Editing a minibinder against a Microvirga Panacea domain protein

The target is the antitoxin SocA-like Panacea domain-containing protein from Microvirga.

Target sequence, possibly a single domain of the protein: MAYPPIAVANTLIARHAASGGITHKRIQTLCYLLYGWSIPILGKPLLTEAPEVWSEGPIFGRLFARLSSYGDAPITEPVQVKGCPAVPDEDTITHELIEWVDERHAGLPEASLSLLAHGPNSPWRRVAEEHHFLLSDPIEIPQAVIAHHFTAQARQVSLIQ

Starting minibinder, 70 residues: MKPKHLRAAFKEHLQHSGVLFYLKMAGAPSEVIEKLEKVLESGDEEKTKKYTDKLADKIIEHIIDKPPKQ

Backbone model:
């Protein structure tokens, strides 16, 4: 099942509440990684909105509007939301995906995490280069570009065998 | 810990989309693709299911169970 970015963000906030919270910037990157990994793993994006090409990397625009007031401060409590406030507890698959992505990247410095999102050969960089880094209007990163990038991880499995 | 529901969902996805299609999209080496194509062309349904299940399990193991770097 797919969820609005704010519902996924609130689920991440809840996971980190007892350990000092989670920053807006980290939420954006983890949501992007969830969008990307959900495609090869589950066959469809977990989030109902596409990430956009912003100068800082891939950003979910409506999520940004909701979380921008926190600046760089850790967010320790879920944001008030009409409709779908969080991923339901009974969606065990989605919770396991969120936990897996979050834990998989837990030890990375912010610079390394950011590099995963907008470094060389990333979907963000391919689209940004196509537009010569003229990013005055938000451009959605095509789902197909993201799908190809994250699916390519399976190629390395074959080489290892 | 082991995300067993995620792994089951991943396997179901691989079975629906087909392991051959998935590996082609992932850019797997031609040797792997050709070997799988030979199994599919054999017409042996038991051998095909056994082999594709094995490949699906290895894909899942590599992506889910092994850390990416560090």
């Amino acid at each position: 099942m797919a969820y609005p970015p704010i519902a996924v963000a609130n689920t991440l906030i809840a996971r980190h509440a007892a350990s000092g919270g989670i920053t807006h910037k980290r939420i954006q990157t983890l949501c992007y990684l969830l969008y990307g990994w959900s495609i090869p793993i589950l066959g469809k994006p977990l989030l109902t909105e596409a990430p956009e090409v912003w100068s800082e990397g891939p950003i979910f625009g409506r999520l940004f509007a909701r979380l921008s007031s926190y600046g760089d401060a850790p967010i320790t409590e879920p944001v008030q939301v009409k409709g779908c406030p969080a991923v339901p507890d009974e969606d065990t698959i989605t919770h396991e995906l969120i936990e897996w992505v979050d834990e998989r990247h837990a030890g990375l410095p912010e610079a390394s995490l950011s590099l995963l999102a907008h470094g060389p050969n990333s979907p963000w960089r391919r689209v940004a280069e196509e537009h010569h880094f003229l990013l005055s209007d938000p451009i959605e990163i095509p789902q197909a570009v993201i799908a190809h990038h994250f699916t390519a991880q399976a190629r390395q499995v074959s080489l290892i065998q | 810990m082991k995300p067993k529901h995620l792994r089951a969902a991943f396997k179901e996805h691989l079975q629906h989309s087909g392991v051959l299609f998935y590996l082609k999209m992932a850019g797997a080496p031609s040797e792997v693709i050709e070997k799988l194509e030979k199994v599919l062309e054999s017409g042996d349904e038991e051998k095909t299911k056994k082999y594709t299940d094995k490949l699906a399990d290895k894909i899942i193991e590599h992506i889910i169970d092994k850390p990416p770097k560090q």

All structures and changes in binding described here are computer predictions, not laboratory measurements.

What does H13Q, in the binder's first helix, do to the starting design?

Result: The edit is computed to be strongly unfavorable. His13 hydrogen-bonds to the backbone of target Pro40 and rests against target Ile41, Leu42 and Gly43. With glutamine, the binder cannot be placed reliably. Glutamine can also donate a hydrogen bond, so the shape of the histidine ring may matter. The starting design remains the current lead.

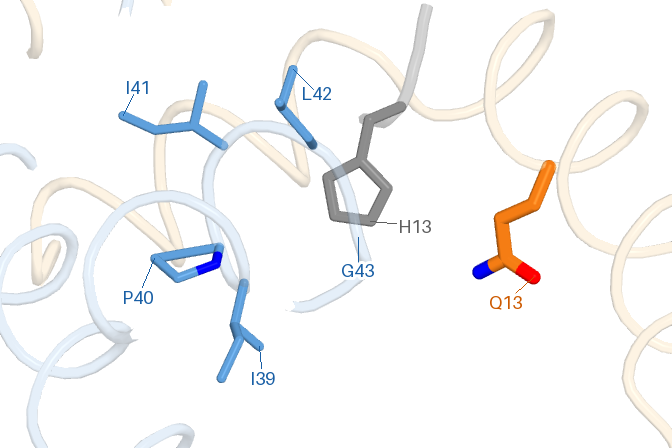
H13Q overlaid on the earlier pose near target Pro40, Ile41 and Leu42, with the old side chain gray, the new one orange and target residues blue. Here and below, any dashes link polar atoms that lie close in one sampled model; some don't hold up in repeat predictions, and the text doesn't count them.

How does L23V fare in the second helix?

Result: This candidate is computed to be unfavorable and is dropped. Leu23 has no steady contact with the target, and valine only grazes target Leu159. Meanwhile, binder Met25 replaces Tyr22 against target Thr151. The shorter, beta-branched side chain may alter how the helix sits within the binder.

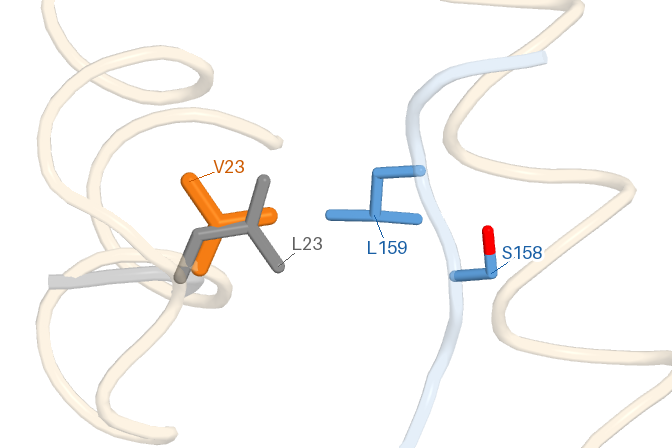
L23V with target Ser158 and Leu159.

What happens when Y22I, G27Q and H62M are made together?

Result: The combination is computed to be highly unfavorable, so the current lead stands. Beforehand, binder Tyr22 lies against target Pro40, Thr151 and Ala154, Gly27 brushes target Arg155, and His62 meets target Gln156 and Val157. Afterward, no dependable bound arrangement emerges, and the loss cannot be assigned to any one edit.

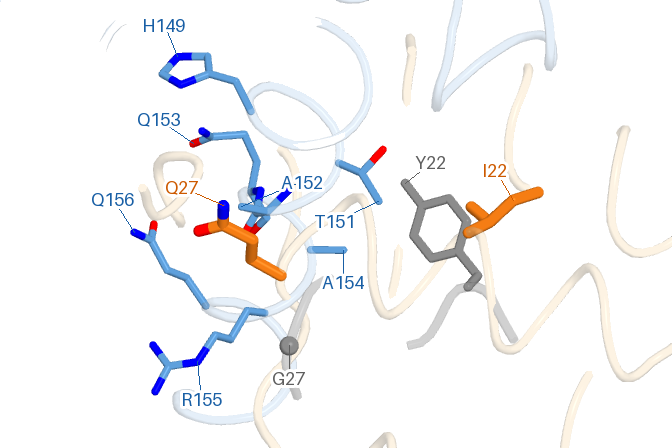
Y22I and G27Q overlaid on the earlier pose near target Thr151, Ala154 and Arg155.

What is the effect of L6Y in the first helix?

Result: Tyrosine is computed to be very unfavorable and is not kept. Leu6 sits among target Ile41, Glu96, Leu97 and Trp100, with its backbone hydrogen-bonded to that glutamate. The candidate has no trustworthy placement. This largely nonpolar site probably fits leucine better than a long ring ending in a hydroxyl.

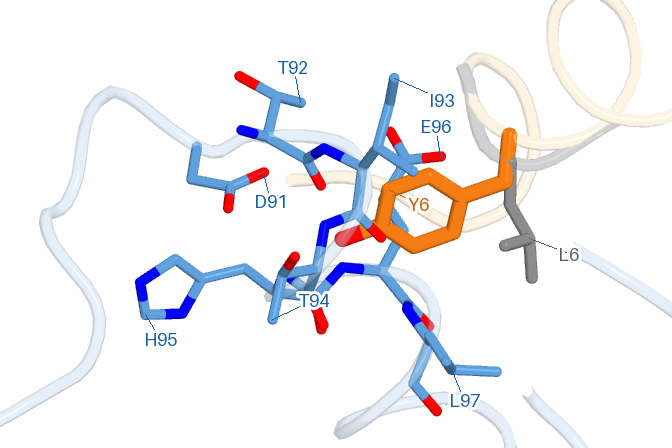
L6Y overlaid on the earlier pose near target Ile93, Glu96 and Leu97.

What about H5R, one position earlier?

Result: The edit is computed to be favorable and enters the current lead. His5 already touches target Thr92 and Glu96 and hydrogen-bonds to the latter. Arginine keeps the packing and the backbone bond, forms a salt bridge with Glu96 and adds a hydrogen bond to Thr92. Its reach and positive charge likely suit this acidic spot, outweighing binder Tyr22's lost contact with target Thr151 and Ala154.

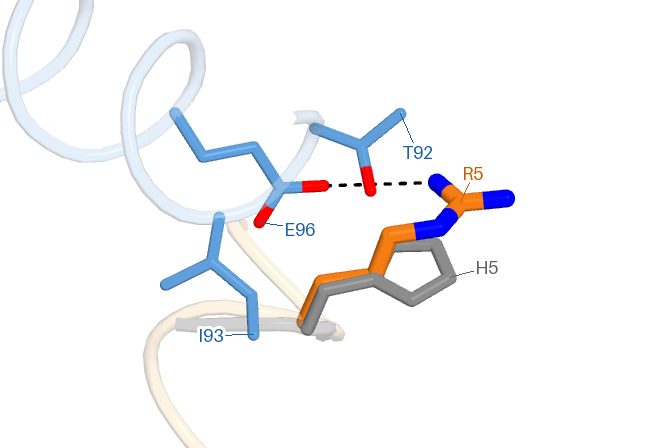
H5R with target Thr92, Ile93 and Glu96.

How does A9K, a helical turn farther along, compare?

Result: Lysine here is computed to be unfavorable, and alanine stays. Both residues touch target Ile93, but in the candidate binder His13 loses its bond to target Pro40 and its contact with Ile41. That disturbance may cost more than is gained as binder Tyr22 returns to target Thr151 and Ala154 and binder Lys35 hydrogen-bonds to target Gln161.

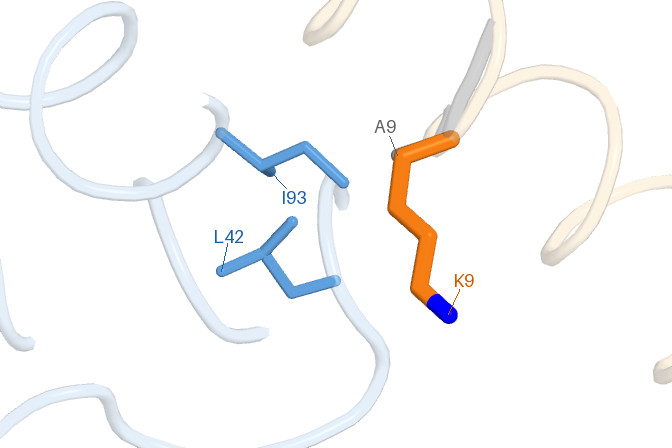
A9K with target Leu42 and Ile93.

What follows from A26V in the second helix?

Result: The change is computed to be strongly unfavorable and is set aside. Ala26 nestles against target Thr151 and Ala154, whereas valine retains only Thr151. Binder Tyr22 also leaves target Pro40, although His62 picks up target Ala154. The surfaces may approach too closely here for more than a methyl group.

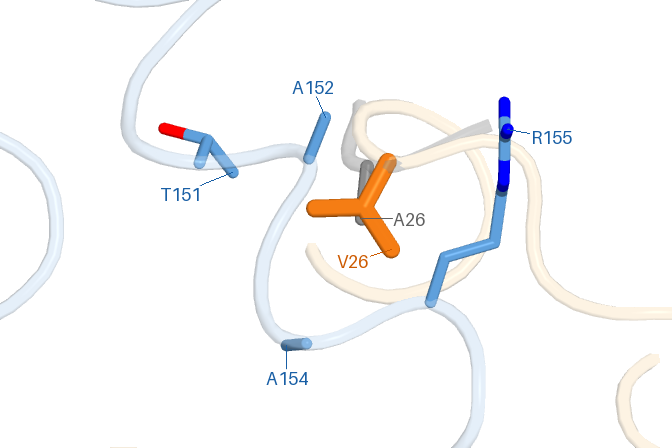
A26V with target Thr151, Ala154 and Arg155.

How does the first helix respond to F10W?

Result: Tryptophan is computed to be unfavorable by a wide margin, leaving the current lead in place. Phe10 makes a nonpolar contact with target Ile41, and the edited binder finds no convincing position. Both side chains are aromatic, so the extra bulk is a plausible cause.

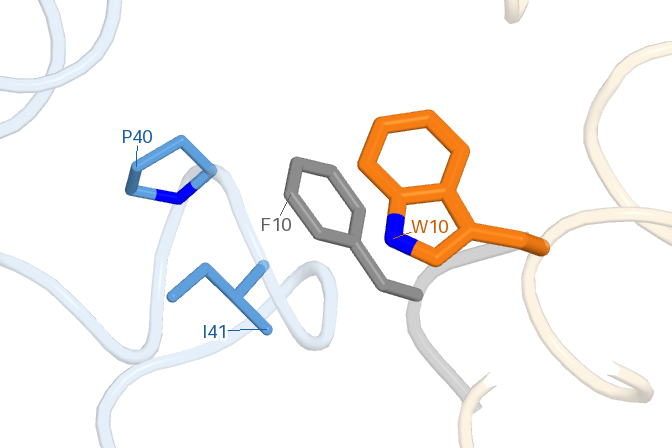
F10W overlaid on the earlier pose near target Pro40 and Ile41.

What do R5E, L6S and M25A do as a group?

Result: Together they are computed to be highly unfavorable, and none is retained. The edits reverse the charge facing target Glu96, put a small polar residue at the site lined by target Ile41, Leu97 and Trp100, and shorten a methionine that skims target His148 and Thr151. No reliable complex is predicted. The first two edits look costly chemically, but this candidate cannot separate their effects.

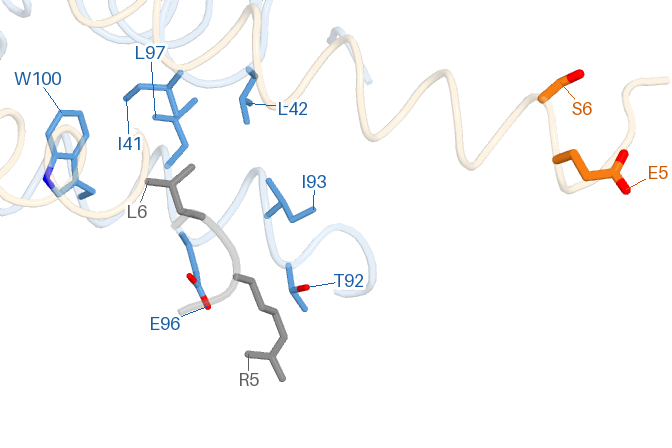
L6S and R5E overlaid on the earlier pose near target Ile41, Thr92, Glu96 and Trp100.

What does R5E do alone?

Result: By itself, it is computed to be strongly unfavorable, so arginine stays. Arg5 pairs with target Glu96 and hydrogen-bonds to target Thr92, while glutamate leaves the binder's placement uncertain. Repulsion between like charges is a likely reason, consistent with the predicted order of arginine, then histidine, then glutamate.

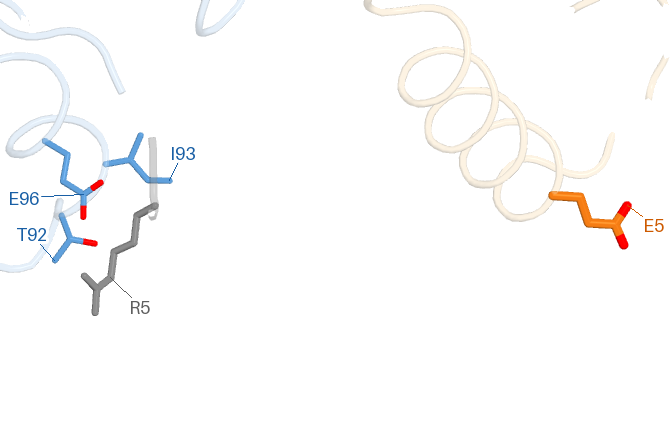
R5E overlaid on the earlier pose near target Thr92, Ile93 and Glu96.

How does H13W fare?

Result: This edit is computed to be very unfavorable and is discarded. Histidine's fit along target Pro40 through Gly43 gives way to a complex with no dependable geometry. Since glutamine also fares poorly, the site seems to need a compact ring with a well-placed hydrogen-bond donor.

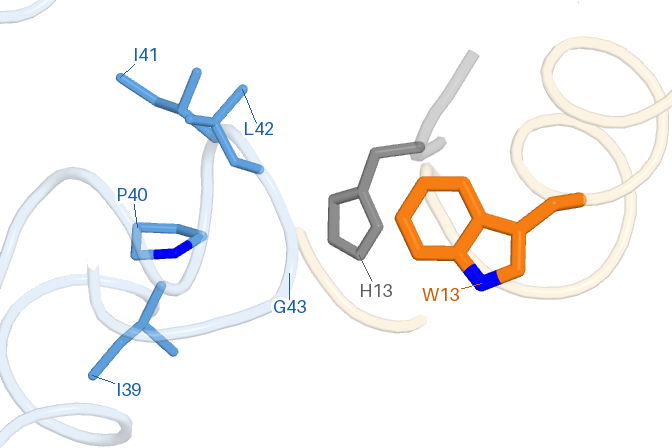
H13W overlaid on the earlier pose near target Pro40, Ile41, Leu42 and Gly43.

What comes of A26Y?

Result: The candidate is computed to be strongly unfavorable, and Ala26 remains. Like valine, tyrosine holds target Thr151 but loses Ala154. Elsewhere, binder Lys66 and Pro68 release target Arg104 as Pro67 meets it, and new contacts form with target Leu159 and Ile160. Both replacements suggest that bulk at this position shifts the binder.

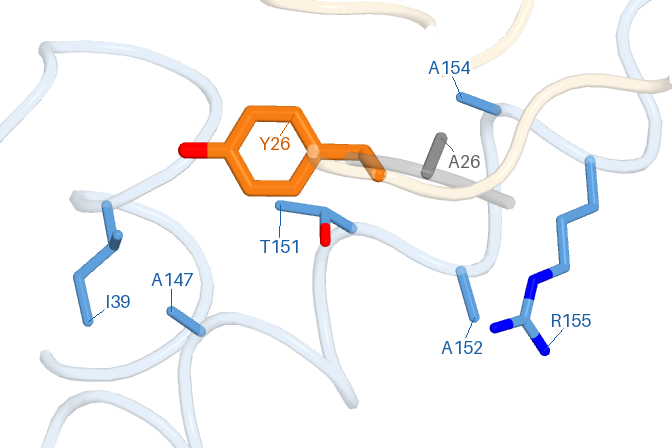
A26Y with target Ile39, Thr151, Ala154 and Arg155.

What does P3H do in the binder's opening loop?

Result: Histidine is computed to be favorable and joins H5R in the current lead. Pro3 touches only target Glu96. His3 also reaches target Glu99 and Trp100, hydrogen-bonding to Glu99, and binder Lys2 gains a salt bridge with target Glu103. A side chain able to donate hydrogen bonds, perhaps helped by a freer backbone, appears to suit this acidic helix face.

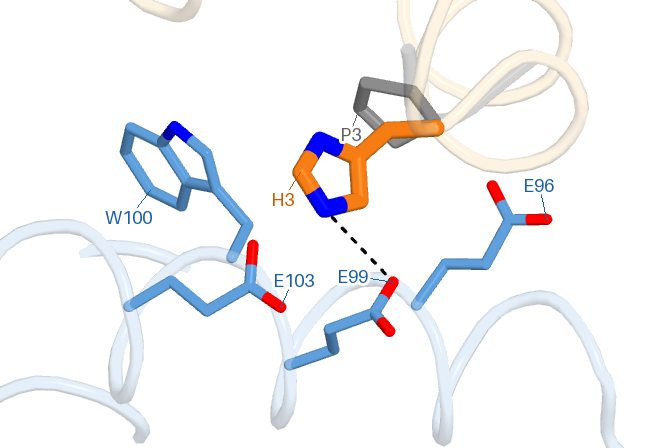
P3H with target Glu96, Glu99, Trp100 and Glu103.

What is the effect of K66G in the binder's tail?

Result: It is computed to be roughly neutral and is not adopted. Lys66 hydrogen-bonds to target Arg104 through its backbone, and glycine does the same, which may explain the tolerance. Other contacts are traded: binder Gln70 gains target Leu116, for example, while binder Ile63 loses target Ile41.

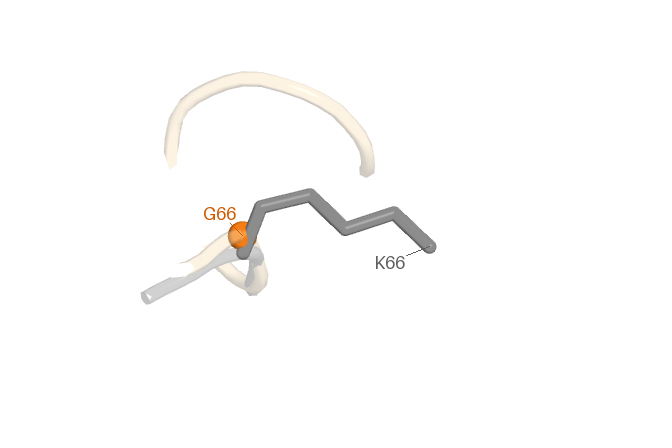
K66G, with no target residue near enough to be drawn.

How does K4P fare at the start of the first helix?

Result: Proline is computed to make little difference, and Lys4 stays. The backbone hydrogen bond to target Glu96 becomes a glancing contact, as expected for a residue without an amide hydrogen. Proline often sits comfortably at the start of a helix, which might offset that loss.

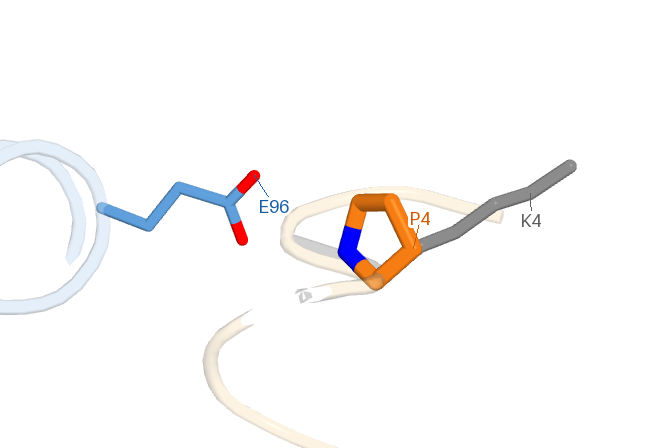
K4P with target Glu96.

What happens with Y22F, G27E and H62L combined?

Result: The set is computed to be favorable, and all three pass into the current lead. Phe22 gives up tyrosine's hydrogen bond to the backbone of target Pro40, but still touches that residue and adds target Thr151 and Ala154. Where Gly27 only brushes target Arg155, Glu27 forms a salt bridge with it and hydrogen-bonds to target His148. In the fourth helix, Leu62 loses histidine's bond to the backbone of target Gln153, keeps target Gln156 and Val157, and gains Ala154.

Binder Tyr51, Lys54 and Leu55 also engage target Ile160, while some contacts from the same helix to target Gln153, Val157 and Leu159 lapse. Charge pairing and nonpolar packing plausibly both help, though no edit is isolated.

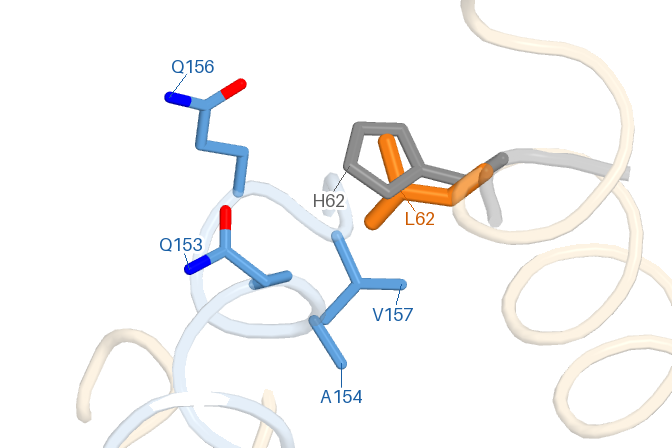
H62L with target Gln153, Ala154, Gln156 and Val157.

How do K2R, L6F and Q70P perform together?

Result: This candidate is computed to be highly unfavorable and goes no further. Arg2 keeps lysine's salt bridge to target Glu103 and adds Glu99. Phe6 has the same partners as leucine. Pro70 exchanges glutamine's contact with target Leu108 for faint ones with Ser112, Leu115 and Leu116, and binder Lys66 loses its bond to target Gln156. These contacts do not readily explain so large a drop. Crowding by Phe6 would agree with L6Y, but remains a guess.

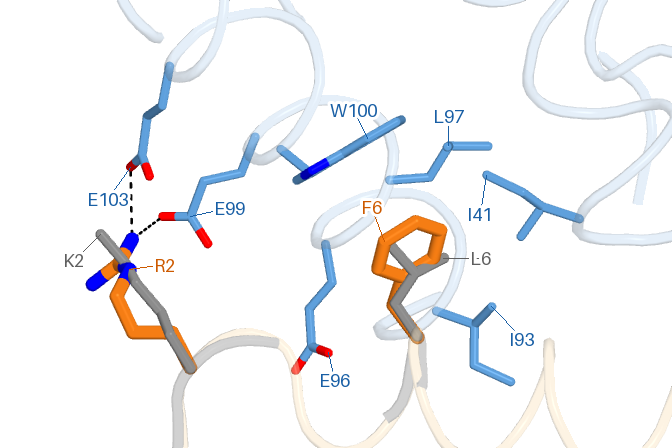
L6F and K2R with target Ile41, Glu96, Glu99, Trp100 and Glu103.

What do E34D, Y51L and I64M change?

Result: The trio is computed to be about even with the current lead, which is kept. Neither residue at binder position 34 steadily contacts the target, and Met64 preserves isoleucine's packing and backbone bond with target Trp100. Leu51 only grazes target Leu159, whereas Tyr51 touches target Ile160 and Gln161 and bonds to the Ile160 backbone. Binder Lys54, Leu55 and Lys58 also release Ile160, suggesting that this end of the target contributes little.

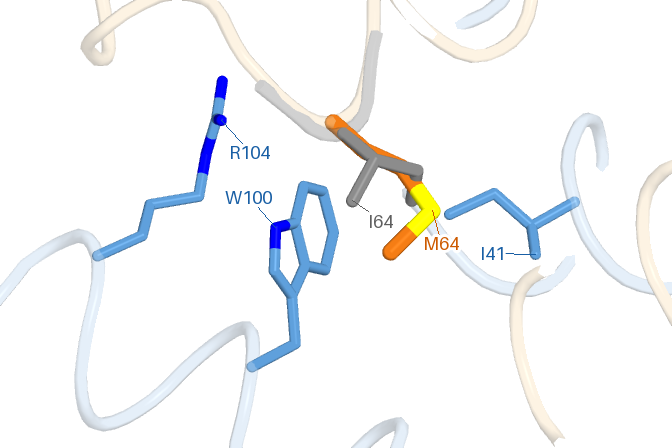
I64M with target Ile41, Trp100 and Arg104.

The best design overall carries P3H, H5R, Y22F, G27E and H62L, and its binding is computed to be far more favorable than that of the starting design.

Final sequence: MKHKRLRAAFKEHLQHSGVLFFLKMAEAPSEVIEKLEKVLESGDEEKTKKYTDKLADKIIELIIDKPPKQ

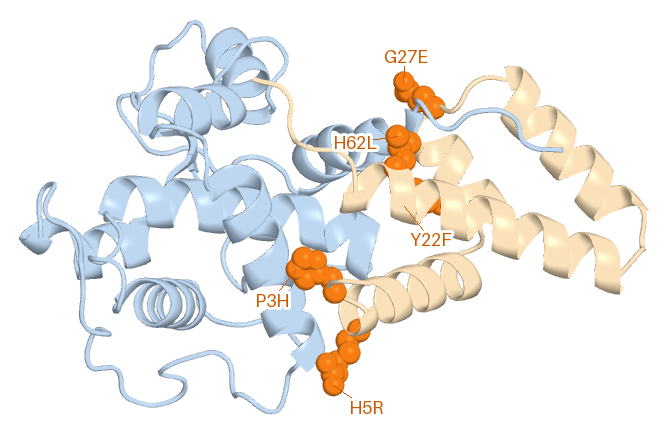
The whole final complex, with the target pale blue, the binder pale orange and side chains that differ from the start as orange spheres.

What does this target want from a binder?

Along the target's acidic stretch of Glu96, Glu99 and Glu103, the predictions favor positive charges and hydrogen-bond donors, supplied by binder Arg5, His3 and Lys2. Around target Ile41 and Trp100, they favor closely fitted nonpolar side chains: leucine at binder position 6 and phenylalanine at 10. Binder Ile63 also lies there, though no edit tests it. Histidine is preferred at binder position 13, against the backbone of target Pro40.

Facing target His148 through Val157, the predictions favor a small alanine at binder position 26 and, as a group, nonpolar Phe22 and Leu62 with acidic Glu27. Binder positions 4, 34, 51, 64 and 66 appear more forgiving. The predictions argue against a negative charge at binder position 5, larger side chains at 6, 10 or 26, lysine at 9, valine at 23, and glutamine or tryptophan at 13.